User: What surface of kinesin family binding protein does this nanobody cover?

Target: MADAPWAEIREKFQAALALSRVELHKNPEKEPYKSKYGARALLEEVKALLGPAPEDEDERPQAEDGLGAGDHALGLPAEVVEAEGPIAQGAVRLAVIEFHLGVNHIDTEELSAGEEHLVKCLRLLRKYRLSHDCVSLYIQAQNNLGILWSEREEIETAQAYLESSEALYKQYMKEIGSPPLDPTEHFLPEEEKLTEQERSKRTT

Starting binder: EVQLVESGGGLVQAGGSLRLSCAASGSIPIARGEGWYRQAPGKQRVVVASILSGWMTIYSNSVKGRFTISRDNAKNTVYLQMNSLKPEDTAVYYCWLDKRSNGVYWGQGTQVTVSS

Backbone model:
Amino acid sequence: MADAPWAEIREKFQAALALSRVELHKNPEKEPYKSKYGARALLEEVKALLGPAPEDEDERPQAEDGLGAGDHALGLPAEVVEAEGPIAQGAVRLAVIEFHLGVNHIDTEELSAGEEHLVKCLRLLRKYRLSHDCVSLYIQAQNNLGILWSEREEIETAQAYLESSEALYKQYMKEIGSPPLDPTEHFLPEEEKLTEQERSKRTT
Amino acid sequence: EVQLVESGGGLVQAGGSLRLSCAASGSIPIARGEGWYRQAPGKQRVVVASILSGWMTIYSNSVKGRFTISRDNAKNTVYLQMNSLKPEDTAVYYCWLDKRSNGVYWGQGTQVTVSS
């Protein structure tokens, strides 16, 4: 059944974002990551409610050697590919959740788990990375991986991620040029996503 | 330790402009994000505009084309230029900064009131 419980998904996602914004230093000695663990539990529930991504989205061999570094081997994308249709939208929503799980684990100092989630985010978005809807999330995942590898003192790997994200952004601004979509908008209600033109077309 | 100091709020007529400032004190490594949220009476705090990774600007749909976020690195200050203001923009505006594992920092908020 493609009828996901969207009201529950949106409520849990918004609650996770709110918990991620709590100032951690207010109770640092007792439970320094309490709000982060609360957010994680909600993100895992959203992920379960969304279900697995389509397998065709993972056709590239499993390169555990760092997907962001692999973007250099692939080069910049040749064309804009928008994430249209329920399969693509499902992959993109899962990528948003993987991104937030990644930064959540980094924030609790669990760098290996954080990396795994961010790499999965990149993998889910790979073919859509040069698009209005996905470029922001892709770049954010690359930049967080760059910072993560810098904290590991692996400067060459960190630089590769950061240079790849900047190159992609320059291409995006050249070919599209409008401000990228805020990734949280992938969870907005349908009526809040529609423009006036799209709303009129829908009714006609 | 980071402190965020907001300024520039106030009362303005519809169609007018305001510029908000958020000065950050202290040494800041690369932040995951920074920018502005707003909270209207009785509503949740919602994003207005963000600078992600120090350079990528993102706007909510309600402010695209009217608001511009920018950063002056020398002053360590983030700005929100608000043009063509509407009564619906009336809110307390909060600046924020995400320092990854150190958590999120918020300013105290500055009131923006847009009269008809």

Model: A largely helical one, with hydrophobic patches around target Val103, Ile139 and Tyr169, acidic Asp107 and Glu151, and basic Arg21. Numbering runs sequentially along each chain, without an antibody scheme. All structures and binding outcomes here are computed predictions, not measurements.

User: Binder Ile58 rests against target Asp182. Is my colleague right that I58M binds more poorly than the starting design?

Model: Yes, predicted binding is weaker, so Ile58 stays. No reliable pose emerges; branched isoleucine may fit better than flexible methionine.

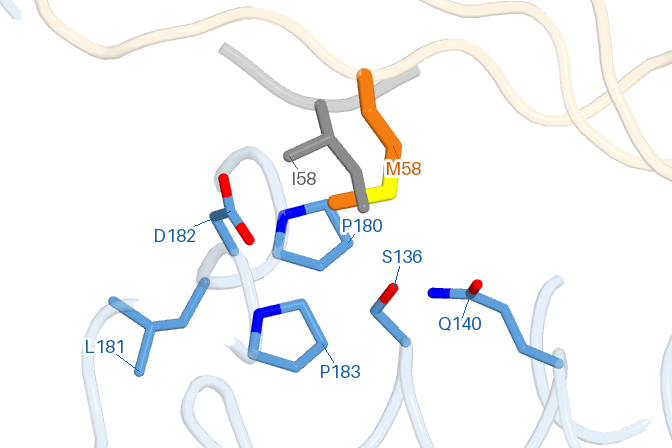
I58M near target Asp182, with the old side chain gray, the new one orange and target residues blue. Dashes in these pictures mark polar contacts in a single prediction; only those that persist from model to model count as bonds in the text.

User: Binder Arg100, in CDR3, touches target Ile147 and forms a salt bridge with Glu151. I'm considering ordering R100S. Better or worse?

Model: Better; predicted binding improves, making this the best design so far. Ser100 only grazes the target, but binder Arg32 gains a hydrogen bond to target Asn144. A smaller side chain may let the neighbouring loop settle.

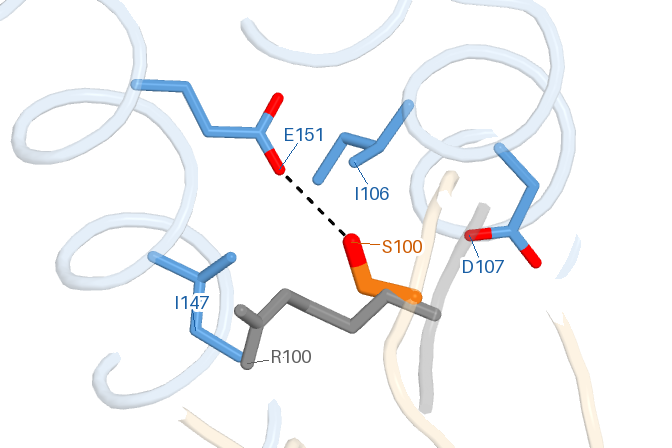
R100S near target Ile106, Asp107, Ile147 and Glu151.

User: Binder Arg32, in CDR1, contacts target Val103 and Asn144 and pairs with Asp107, which binder Ser101 also touches. Which binds more tightly, R32L with S101T or the best design so far?

Model: The best design so far, by a wide predicted margin. The variant has no dependable pose. Losing the salt bridge may explain that, though this trial isolates neither edit.

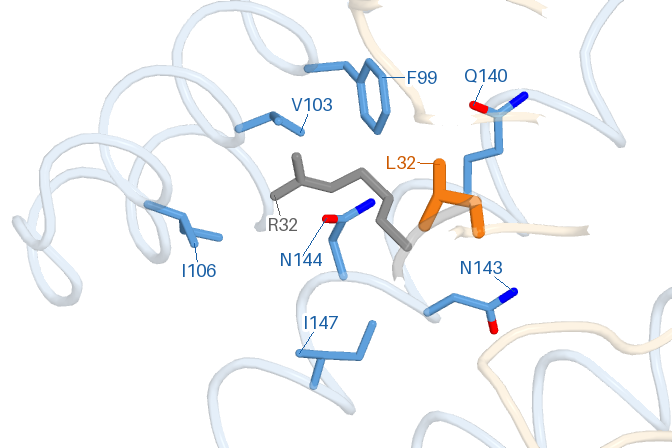
R32L near target Val103, Asn144 and Ile147.

User: Would R32S alone, replacing that same partner of target Asp107, be worth keeping?

Model: No, predicted binding declines sharply, and placement is uncertain. Serine is polar but probably lacks the necessary reach and charge.

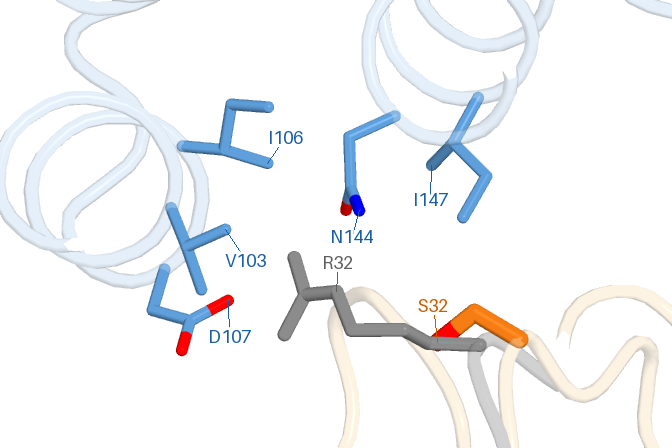
R32S overlaid on the earlier pose, near target Val103, Asp107 and Asn144.

User: Binder Gly103, in CDR3, grazes target Leu24. Should G103S, together with R32Q at that arginine, keep, gain or lose binding?

Model: It is expected to lose binding. Gln32 meets target Ile147, Ser103 finds no steady partner, and the binder shifts, losing contacts at Tyr37 and Leu52. Neutral glutamine probably cannot replace the charge pair.

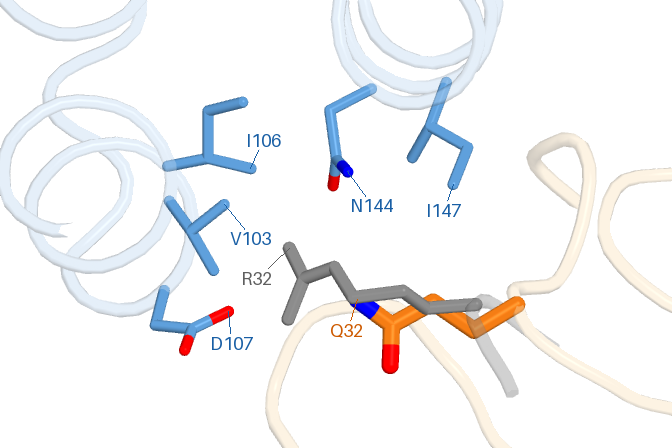
R32Q near target Asp107, Asn144 and Ile147.

User: Binder Ser53, in CDR2, hydrogen-bonds to target Asn143, and binder Val104, in CDR3, leans on target Arg21. How do R32Y, S53K and V104A together affect the favourability of binding?

Model: It falls steeply in the prediction. With no trustworthy pose the cause is unclear, though losing Arg32 could suffice.

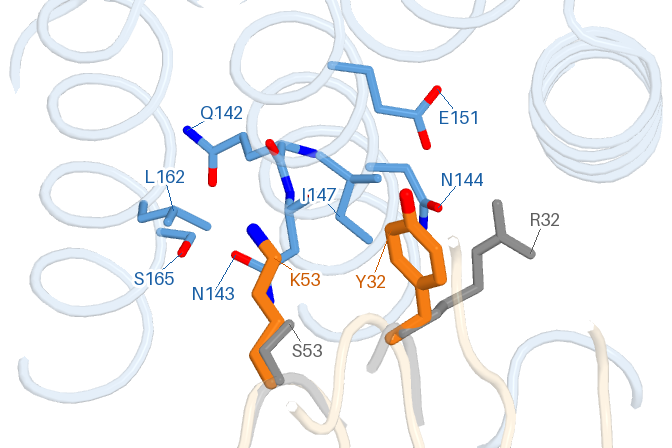
R32Y and S53K overlaid on the earlier pose, near target Asn143 and Asn144.

User: Binder Met56, in CDR2, lies against target Ile139 and Tyr169. My colleague thinks M56S weakens binding. Is that so?

Model: Yes, the prediction agrees. Ser56 merely brushes target Thr204 in a shifted pose. Serine is probably too small and polar to cover the hydrophobic patch.

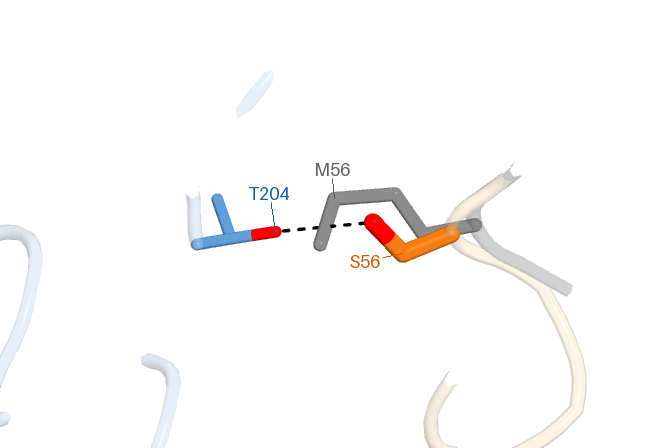
M56S near target Thr204, with the old binder overlaid on the new pose.

User: R32H with G103K changes the residues facing target Asp107 and Leu24. If I order it, should I expect better or worse binding?

Model: Worse; modelled binding drops. The binder sits differently, with His32 against target Ile147 and Lys103 lacking a stable contact. Shorter, mostly neutral histidine seems a poor substitute for arginine.

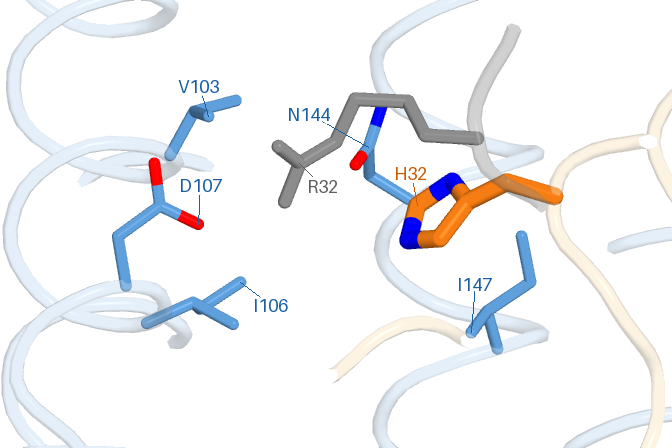
R32H near target Asp107, Asn144 and Ile147.

User: M56I with V104D alters the residues on target Ile139 and Arg21. Does this or the best design so far bind more tightly?

Model: The best design so far is predicted to bind much more tightly. Ile56 still reaches target Ile139, but Asp104 hardly meets Arg21, and binder Tyr37 and Trp106 lose interactions with that arginine as the pose shifts. Nearby target Glu23 may repel aspartate, though either edit could contribute.

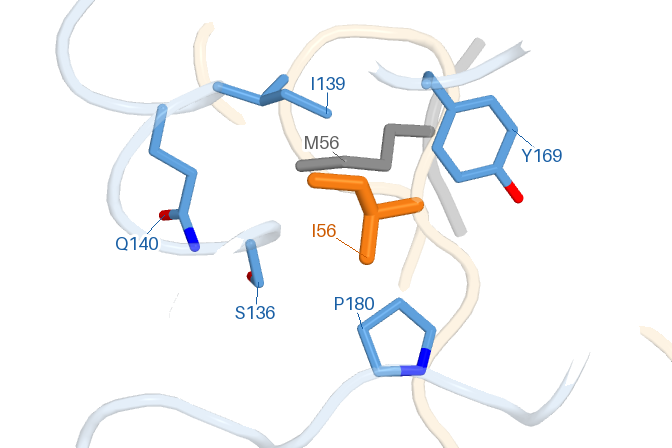
M56I near target Ser136, Ile139 and Tyr169.

User: Binder Ser100 skims target Glu151, and binder Gly103 skims target Leu24. Would S100K with G103V be worth adopting?

Model: No, computed binding declines. Lys100 forms a salt bridge with target Glu151 and Val103 meets target Leu24, but the binder moves, losing packing at Arg32, Tyr37 and Leu52. Added bulk may displace more than it contributes.

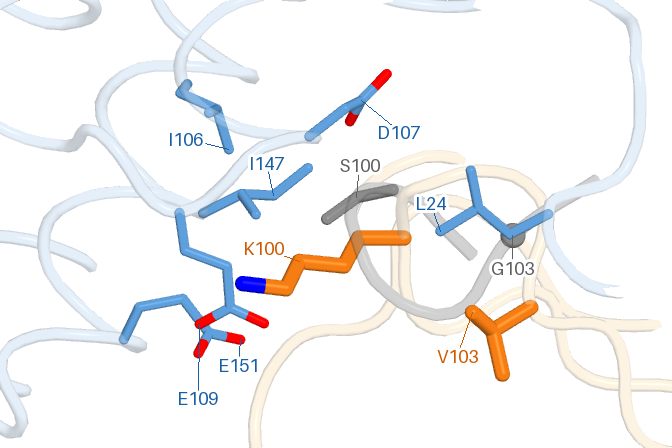
S100K and G103V near target Leu24, Asp107 and Glu151.

User: Is S53A, at the serine hydrogen-bonded to target Asn143, expected to keep, gain or lose binding?

Model: The prediction is a loss. Ala53 still touches target Asn143, but the hydrogen bond disappears, apparently with nothing to compensate.

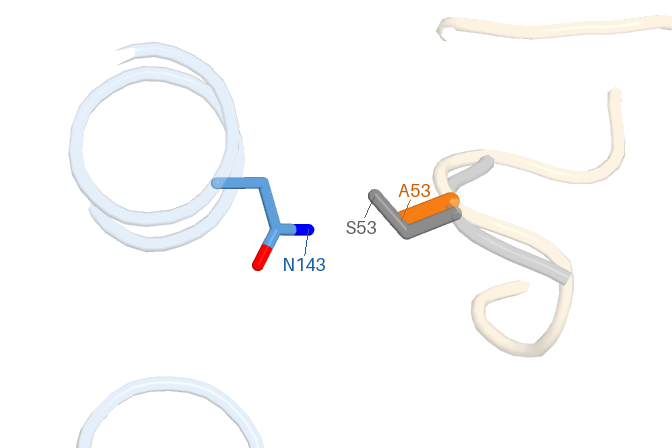
S53A beside target Asn143.

User: How does R32A, trimming the side chain that spans target Val103, Asp107 and Asn144, affect binding thermodynamics?

Model: Binding is computed to be far less favourable, with no convincing pose. A methyl group presumably cannot replace arginine's packing or polar bonds.

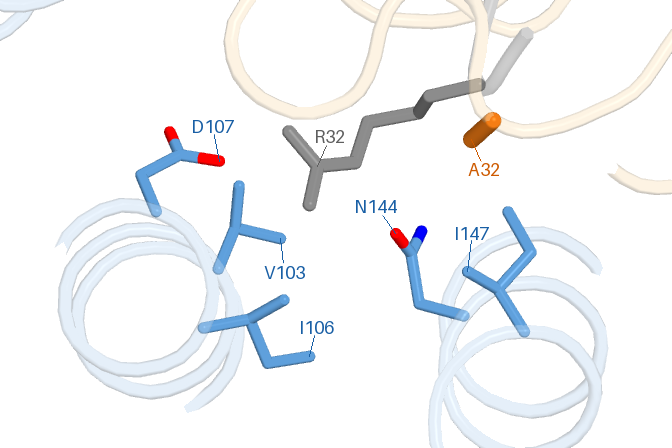
R32A near target Val103, Asp107 and Asn144.

User: S53H with S101R replaces the serines against target Asn143 and Asp107. Is my colleague right to expect poorer binding?

Model: No, predicted binding is stronger, and both edits join R100S in the best design so far. His53 rests on target Asn143 without the hydrogen bond. Arg101 forms salt bridges with target Glu109 and Glu151 and a backbone hydrogen bond to Asp107. Binder Tyr59 and Lys64 also gain contacts. Matching the acidic patch plausibly helps, but neither edit is tested alone.

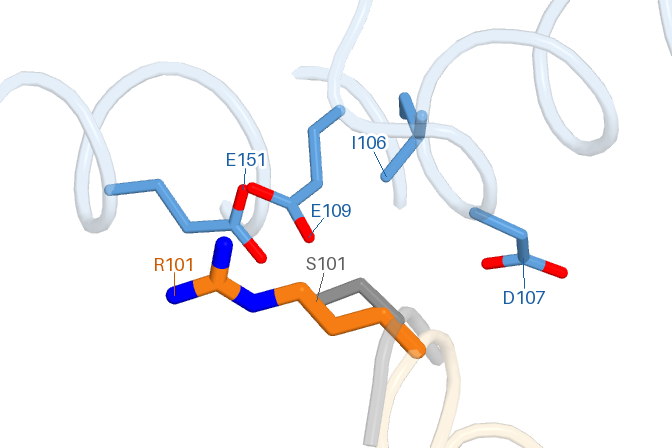
S101R near target Asp107, Glu109 and Glu151.

User: Binder Thr57 grazes target Pro180, while binder Tyr59 and Tyr105 contact target Pro179 and His25, respectively. Before I order T57V, Y59W and Y105R together, is that better or worse?

Model: Much worse, in the prediction. Val57 remains peripheral, Trp59 keeps target Pro179, and Arg105 pairs with target Glu23. Binder Asn61 loses a hydrogen bond to target Glu185, but the contacts don't clearly explain so large a drop.

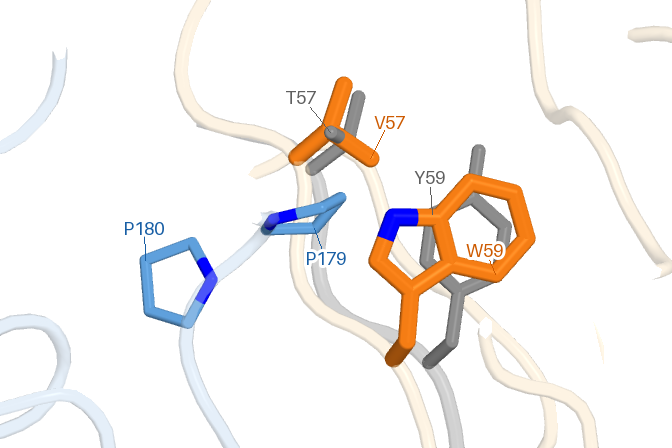
Y59W and T57V near target Pro179 and Pro180.

User: T57A, R101K and Y105S change the residues by target Pro180, the acidic patch and His25. Which binds more tightly, this variant or the best design so far?

Model: The variant is predicted to, so all three edits carry forward. Lys101 keeps the salt bridge to target Glu151, while Ala57 and Ser105 make only glancing contacts. These contacts don't explain the gain, and no single edit can be credited.

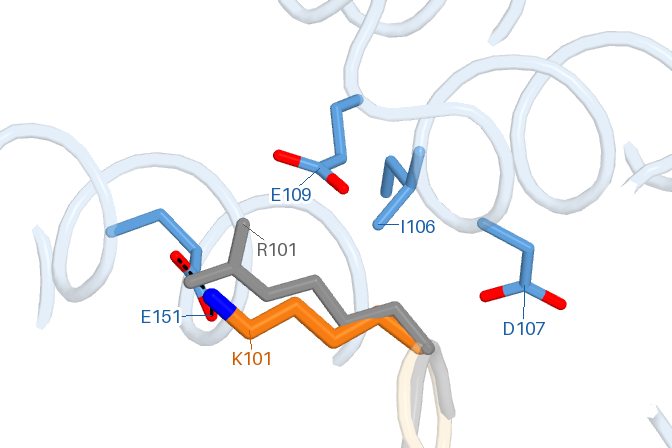
R101K near target Asp107, Glu109 and Glu151.

User: In CDR2, binder Leu52 lies on target Gln140, and binder Tyr59 on target Pro179. Would L52K with Y59R be worth keeping?

Model: No, predicted binding declines greatly. The binder adopts another pose, with Arg59 pairing with target Glu23 and Lys52 brushing it. The added charges may suit the original packing sites poorly.

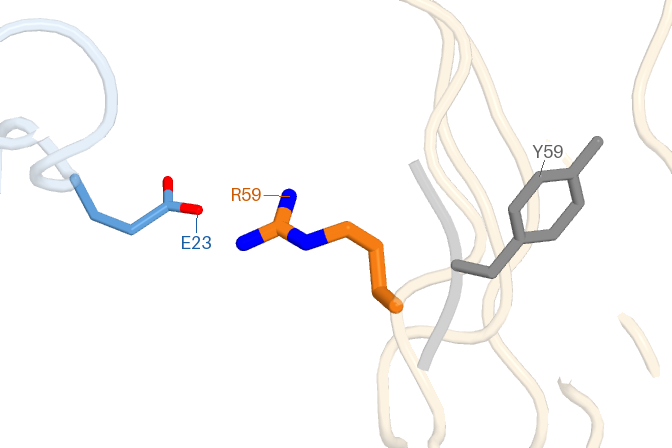
Y59R near target Glu23, with the old binder overlaid on the new pose.

User: Which design is best overall?

Model: The one carrying S53H, T57A, R100S, S101K and Y105S. It is predicted to bind far better than the start, with a confidently modelled interface.

Final binder: EVQLVESGGGLVQAGGSLRLSCAASGSIPIARGEGWYRQAPGKQRVVVASILHGWMAIYSNSVKGRFTISRDNAKNTVYLQMNSLKPEDTAVYYCWLDKSKNGVSWGQGTQVTVSS

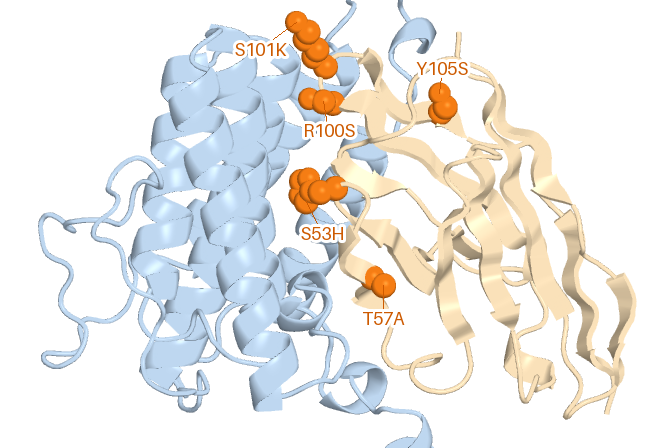
The final complex, with the target pale blue, the binder pale orange and side chains that differ from the start as orange spheres.

User: What does this target want from a binder?

Model: The predictions most clearly favour binder Arg32, reaching target Val103, Asp107 and Asn144. They also favour hydrophobic packing from CDR2: Trp55 and Met56 over target Ile139 and Tyr169, supported by binder Leu52, Ile58 and Tyr59. Position 53 does well with serine or histidine against target Asn143.

In CDR3, they favour a small residue at 100 and, with less direct evidence, a positive one at 101 facing target Glu151. Binder Tyr37, Val104 and Trp106 hold target Arg21, while framework Asn61 bonds to target Glu185.

They disfavour replacing binder Arg32 or making Met56 small and polar. Combined edits also caution against bulk at binder positions 100 and 103, and charges at 52, 59 and 104. A new salt bridge brings no predicted gain here when the established packing is lost.